We start with an 88-residue minibinder that lays the edge of its β-sheet against a strand of its target, single-stranded DNA-binding protein.

Here is the target: MAGVNKVMIIGHLGQDPELRTMQNGEGVCSMSVATSESWTDQAGNKVTRTEWHKIVMYRKLAEIAGKYLRKGSQVYIEGKLQTRKWTDQNGVERYVTEIIASSMNMLGGSNQNQAQNNAGKQNESQNNQVMTEEEAREARQVQNNFDDDIPF

And here is the starting binder: DSLPLRRIDIDVYLDDDGGTVIFRDVDTGNVRAYEVKKEELENVDKKIRRVLRRARRNGYKPKIMKLEYVFNGKKIPVPPLEKIYEEQ

Folding the sequences together gives this model.
């Protein structure tokens, strides 16, 4: 019986996507996407934990990601986990787990094309911050909207 | 009806091994992109209809401004979109 290997995340890019060409001529795109959660600890302090996810995309999807996503972009990703082995400079075998994306939805978008800012700086600082509770609520709503669109 | 209209371009790239469907909101530039597996190639139109139907549930009425199919690098005929909306 085959299992299920499905990942769905909503988060923000930590830096611009990295687009490369493989030896067979196909595109591959790598990116790091941050997801955050917060809770109140026993002393009453608000604590936030951020997880970084390594996302890999191939072929046309990689080209689209490289064209449209930037540092700070909010994105919804569906995909699967895949662990690969590699050997470091010292001959030590290492394992890395990546999310191989099968779909991508740009959220919040370049949209705000009427970004009203010519001030820039305040908006840029937000790209590096942990997701607020309002953003998390919104992300959960978007995630629910995509549940029917399973690629299997 | 009262839903905001969104103008959407759709590009469908297919080959013998699968494909990608791309929806772009013309006004905002937002993009959704989906891989199509090889075994799903004959059902690409159903996947497009499903995505468009979800737009209404998300509060928007989609209007298709461009629909283009490319197979193995060559533009091919597009099926009529009205079948996607006949049940409206």
């Amino acid at each position: 019986m085959a299992g299920v290997n499905k990942v769905m995340i909503i988060g923000h890019l930590g830096q611009d996507p990295e687009l490369r060409t493989m030896q067979n001529g196909e595109g591959v795109c790598s990116m790091s996407v941050a997801t955050s959660e917060s809770w109140t600890d026993q002393a009453g302090n608000k604590v936030t934990r951020t997880e970084w996810h390594k996302i890999v995309m191939y072929r046309k999807l990689a080209e689209i990601a490289g064209k449209y996503l930037r540092k700070g972009s909010q994105v919804y990703i569906e995909g699967k986990l895949q662990t690969r082995k590699w050997t470091d400079q010292n001959g030590v075998e290492r394992y890395v787990t990546e999310i191989i994306a099968s779909s991508m939805n740009m959220l919040g978008g370049s949209n705000q094309n009427q970004a009203q800012n010519n001030a820039g700086k305040q908006n840029e600082s937000q790209n590096n911050q942990v997701m607020t509770e309002e953003e998390a609520r919104e992300a959960r709503q978007v995630q629910n909207n995509f549940d029917d669109d399973i690629p299997f | 009806d009262s839903l905001p209209l969104r103008r959407i371009d759709i590009d469908v790239y297919l080959d013998d091994d699968g494909g990608t469907v791309i929806f772009r909101d013309v006004d905002t530039g937002n993009v959704r992109a989906y891989e199509v597996k090889k075994e799903e190639l004959e059902n690409v139109d159903k996947k497009i209809r499903r995505v468009l139907r979800r737009a209404r549930r998300n509060g928007y009425k989609p209007k298709i401004m461009k629909l283009e199919y490319v197979f193995n690098g060559k533009k091919i005929p597009v099926p009529p979109l009205e079948k996607i909306y006949e049940e409206q």

Every structure and outcome we discuss comes from computation, with no affinity measured.

The binder's third strand forms the seam, with Val31, Ala33 and Glu35 making backbone hydrogen bonds to target Met106, Met104 and Ser102, respectively. Beside it, the binder's sheet covers a target helix: Tyr13 and Thr20 rest on target Lys60, Ile22 on Ile64, and Arg24 and Val31 on Tyr68. Binder Asp15 adds a salt bridge to target Arg59. Each variant builds on the running best, initially this design, and only improvements carry forward.

## Variant 1: E35Q

With E35Q, predicted affinity decreases sharply. Besides pairing with target Ser102, binder Glu35 leans on target Leu61, whereas the glutamine variant has no reliable placement. Glutamine keeps the shape but loses the charge, suggesting that an acid matters near the target's basic Arg59 and Lys60.

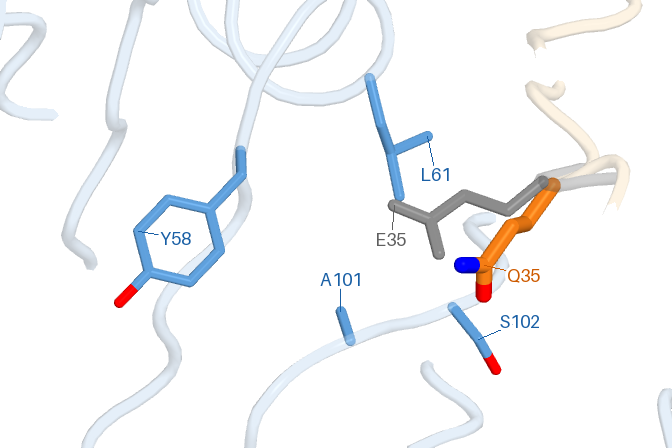
E35Q is overlaid on the earlier pose, with the old side chain gray, the new one orange, and target residues, including Leu61 and Ser102, blue. These views use one predicted model apiece and draw its polar contacts as dashes; some don't hold up in repeat predictions, and the text doesn't count them.

## Variant 2: R32Q and A33L

Together, R32Q and A33L greatly reduce predicted binding. Binder Arg32 hydrogen-bonds to target Asn105 and Ala33 pairs with Met104, but the variant cannot be docked with confidence. Leucine may crowd the seam, although we cannot separate the substitutions.

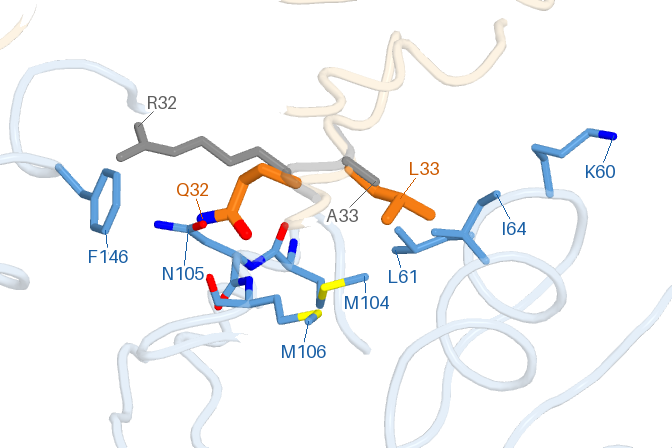
R32Q and A33L appear on the earlier pose near target Ile64, Met104 and Asn105.

## Variant 3: N30S and Y34V

Combining N30S with Y34V is expected to give a weaker binder. Binder Asn30 only grazes the target around Met106, while Tyr34 lies against target Ser103 and Asp149. The new arrangement is uncertain. Losing the ring's broad surface could be the cost, but serine may contribute.

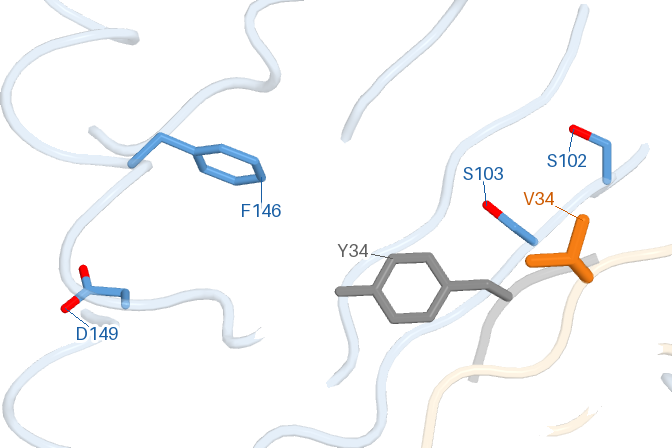
Y34V is shown with target Ser103, Phe146 and Asp149.

## Variant 4: A33F

Now take A33F alone: predicted affinity falls steeply. Binder Ala33 bonds to target Met104 through its backbone, which phenylalanine could also do, yet no convincing complex emerges. The likely problem is room, since a bulky ring facing the target helix could hold the strands apart.

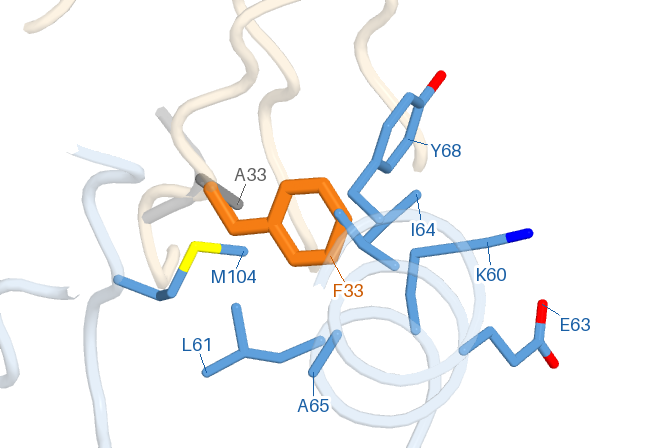
A33F is laid onto the earlier pose among target Leu61, Ile64 and Met104.

## Variant 5: R32M

R32M improves predicted binding and becomes the running best. Methionine gives up arginine's hydrogen bond to target Asn105 but still lies against that residue, and it reaches Ile150 and Phe152 in the target's tail. The binder shifts, bringing its Val31 onto target Met104. A flexible, nonpolar side chain seems to suit these hydrophobic neighbors.

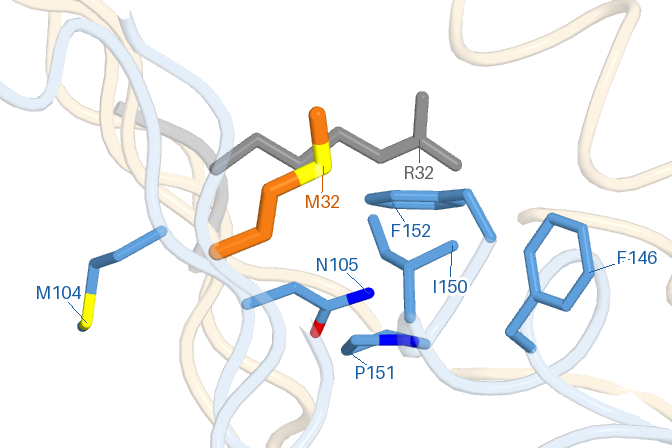
R32M is shown with target Asn105, Ile150 and Phe152.

## Variant 6: A55M

A55M leaves predicted binding essentially unchanged. In the binder's helix, Ala55 has no lasting partner, while methionine reaches target Phe152. However, binder Ile8 loses Phe152 and Val31 loses target Met104, so the gain and losses may cancel.

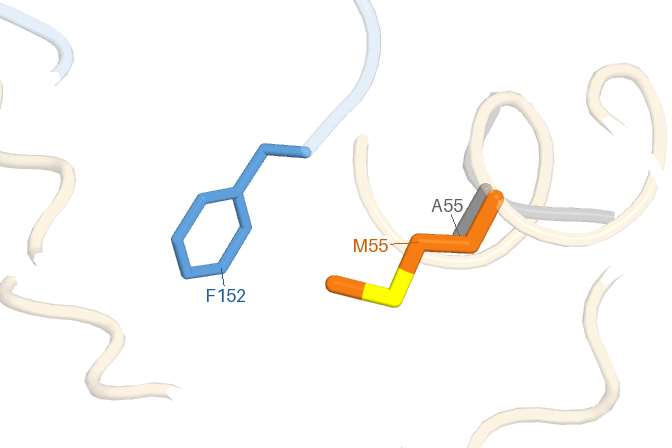
A55M appears beside target Phe152, with the old binder laid onto the new pose.

## Variant 7: M32L and A33H

With M32L and A33H, we expect a much weaker binder. The running best has Met32 against target Asn105 and the tail, and Ala33 paired with Met104; this variant has no dependable pose. Crowding by histidine would fit the A33F result, though leucine's share is unknown.

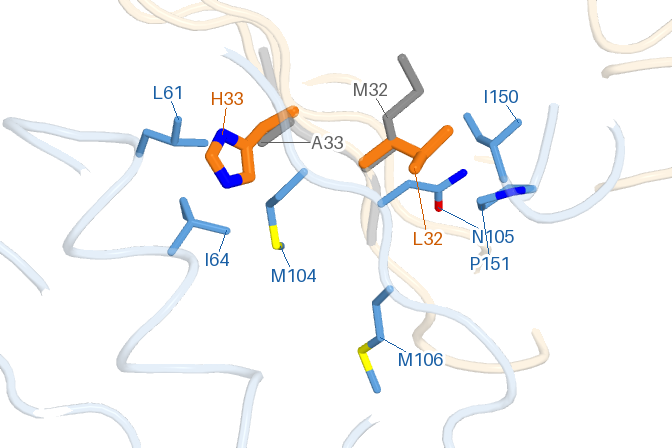
M32L and A33H are overlaid on the earlier pose near target Ile64, Asn105 and Ile150.

## Variant 8: G29Y

Predicted affinity decreases with G29Y. Early in the binder's third strand, Gly29 just brushes target Met106, and tyrosine manages only glancing contact with Met106 and Gln112. Binder Asp25 gains target Phe152, while Val31 loses Met104. The ring may disturb the seam while burying little surface itself.

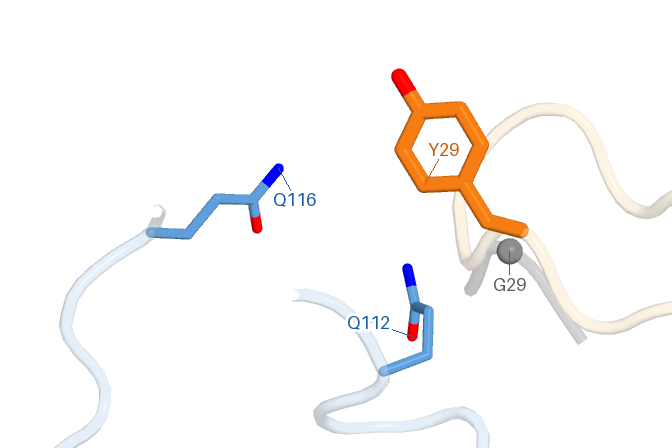
G29Y is shown with target Gln112 and Gln116.

## Variant 9: E35R

Reversing a charge with E35R strongly reduces predicted binding. The backbone bond to target Ser102 survives, but packing against Leu61 is lost and the arginine sits near target Arg59. The binder shifts, its Asp17 forming a salt bridge with Arg59 and its Val31 leaving Met104. Repulsion plausibly compounds the loss of the acid.

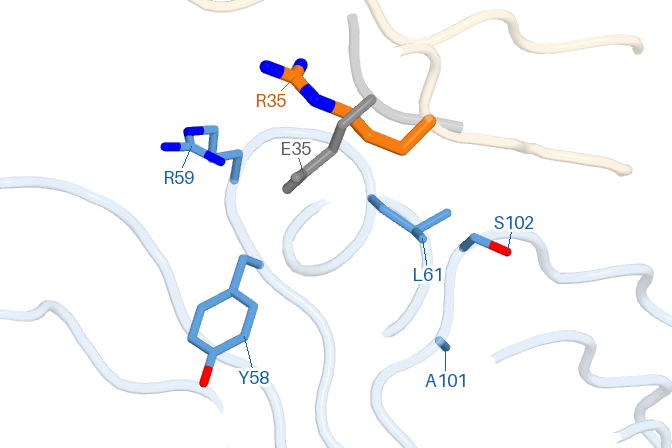
E35R is shown with target Arg59, Leu61 and Ser102.

## Variant 10: I22L

Predicted affinity increases with I22L, which joins R32M in the running best. From the binder's second strand, either side chain touches target Ile64, but with leucine present, binder Ala33 meets Ile64 too. Moving the branch away from the backbone may let the sheet settle more snugly on the helix.

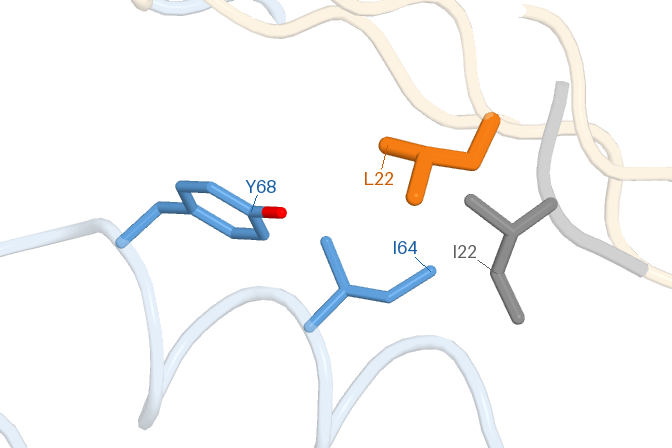
I22L appears beside target Ile64 and Tyr68.

## Variant 11: K47M

K47M makes little difference to predicted affinity. Lys47, in the binder's helix, only skims target Asp147, and methionine finds no steady partner. As the pose adjusts, binder Tyr34 gains a hydrogen bond to target Asn105 while binder Arg6 lets go of Phe152, perhaps an even trade.

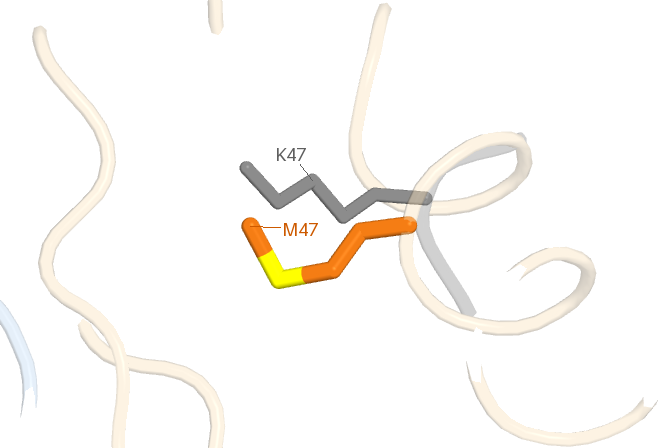
K47M is shown with the old binder on the new pose and no target residue close enough to draw.

## Variant 12: Y34F and E35D

The pair Y34F and E35D is expected to make a stronger binder, and both carry forward. Phenylalanine keeps tyrosine's contact with target Ser103, while aspartate retains the charge, the Leu61 contact and the backbone bond to Ser102, though not the packing against it. Binder Ala33 gains a hydrogen bond from its backbone to Ser103, and binder Arg6 stops resting on Phe152. Trimmer side chains may tighten the seam, but neither substitution can be credited alone.

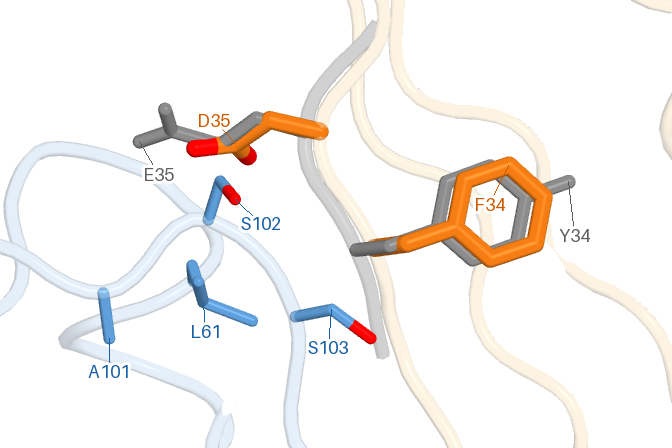
Y34F and E35D appear near target Leu61, Ser102 and Ser103, with the old binder on the new pose.

## Variant 13: Y69I

After Y69I, predicted binding is about the same. Neither side chain at this site in the binder's fifth strand keeps in contact with the target, which probably explains the indifference.

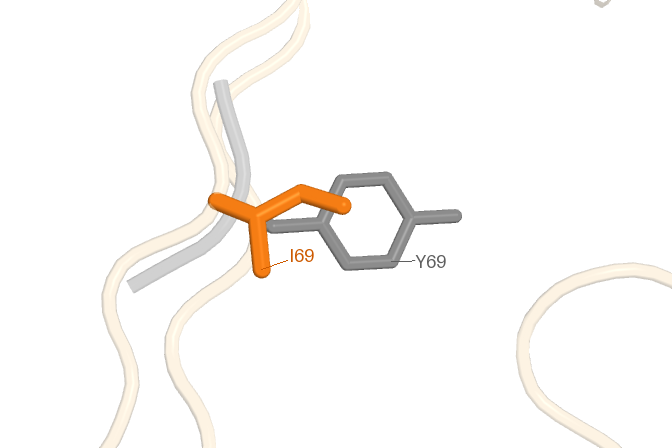
Y69I is shown with no target residue near enough to draw.

## Variant 14: T20M and R54Y

T20M with R54Y brings a large decrease in predicted affinity. Binder Thr20 rests against target Lys60, whereas Arg54, in the binder's helix, has no consistent contact. Methionine might overfill the space by Lys60, but without a trustworthy pose the contacts cannot settle the cause.

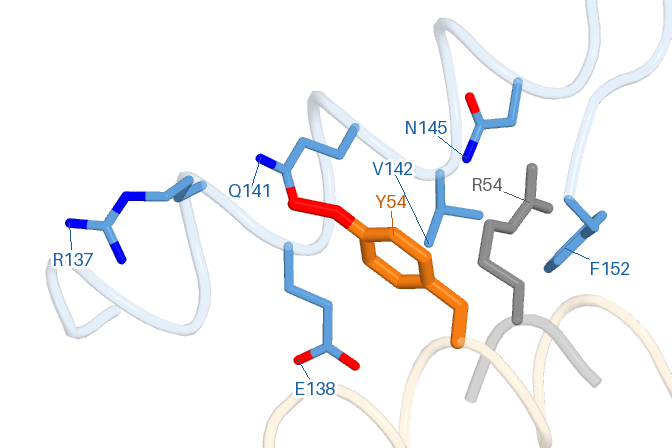
R54Y is shown with target Gln141, Asn145 and Phe152.

## Variant 15: D27G and A33K

Predicted binding is greatly reduced by D27G plus A33K. Binder Asp27 sits in a loop without a steady target partner, while Ala33 now engages target Ile64, Ser103 and Met104. The variant's placement is unresolved. Forcing a long, charged lysine against Ile64 seems costly, though glycine could also loosen the loop.

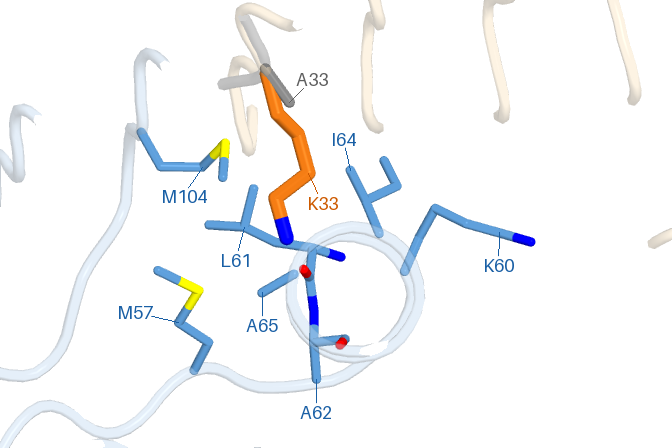
A33K is laid onto the earlier pose among target Lys60, Ile64 and Met104.

## Variant 16: D35K

D35K yields a far weaker binder in the prediction. Binder Asp35 touches target Leu61 and pairs with Ser102; with lysine, no clear binding mode remains. As with glutamine and arginine, the inference is that this position needs negative charge.

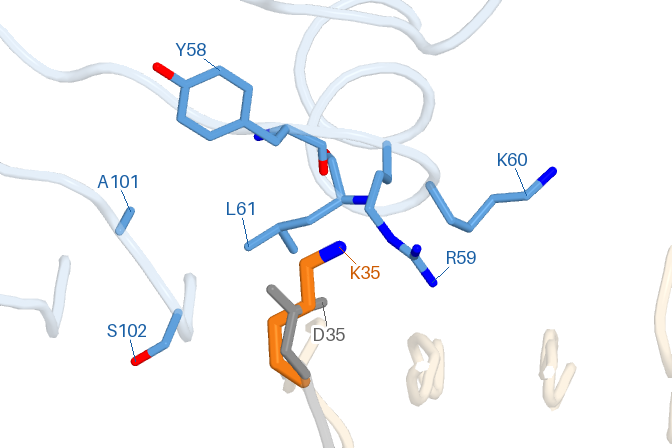
D35K is overlaid on the earlier pose near target Arg59, Leu61 and Ser102.

## Variant 17: L5R

With L5R, predicted affinity holds roughly steady. The pose moves, but neither leucine nor arginine at this site in the binder's first strand holds onto the target, so the added charge apparently has little to act on.

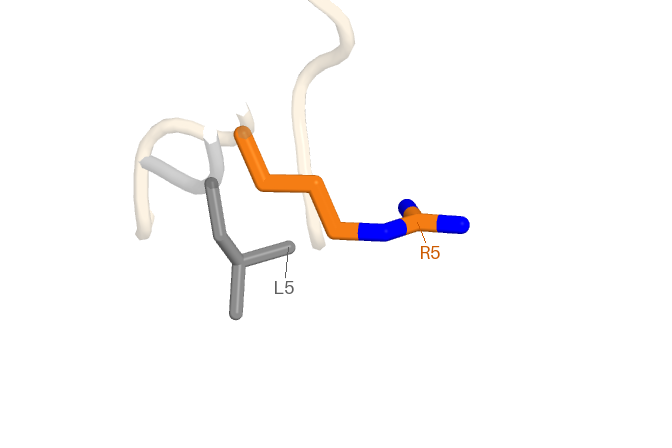
L5R is shown without any target residue in drawing range.

## What this target wants

The best design overall is variant 12, carrying I22L, R32M, Y34F and E35D. Its interface is confidently modelled, and its predicted binding is much improved over the start.

Here is its sequence: DSLPLRRIDIDVYLDDDGGTVLFRDVDTGNVMAFDVKKEELENVDKKIRRVLRRARRNGYKPKIMKLEYVFNGKKIPVPPLEKIYEEQ

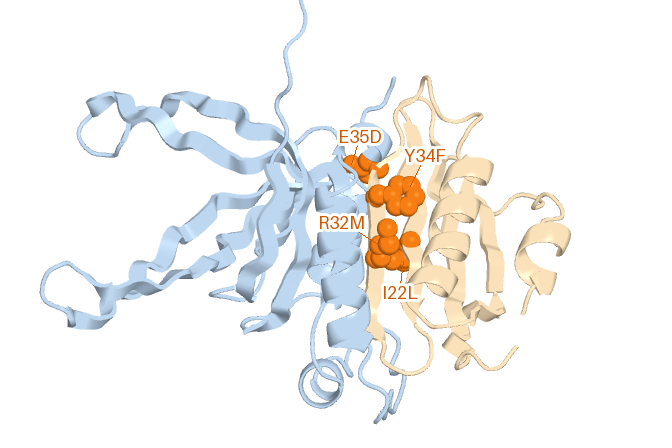
The whole final complex has the target in pale blue and the binder in pale orange, with side chains that differ from the start as orange spheres.

The predictions favor a binder strand whose positions 31, 33 and 35 pair with the backbone of target Met106, Met104 and Ser102. Along it, Val31 supplies hydrophobic contact with target Tyr68, Met104 and Met106. Methionine is preferred to arginine at 32, against target Asn105, although its tail contacts do not persist in the final model. Position 33 is best left as a small alanine, 34 aromatic over target Ser103, and 35 acidic.

Over the target helix, the predictions prefer leucine at binder position 22 against Ile64. The best design also keeps Tyr13 and Thr20 on target Lys60, Arg24 on Tyr68, and the salt bridge from Asp15 to Arg59, though none of these is varied alone.

Above all, the predictions argue against bulk at binder position 33 and a neutral or positive side chain at 35, and they also disfavor tyrosine at 29. Single substitutions away from the seam, at 5, 47, 55 and 69, do little for predicted binding.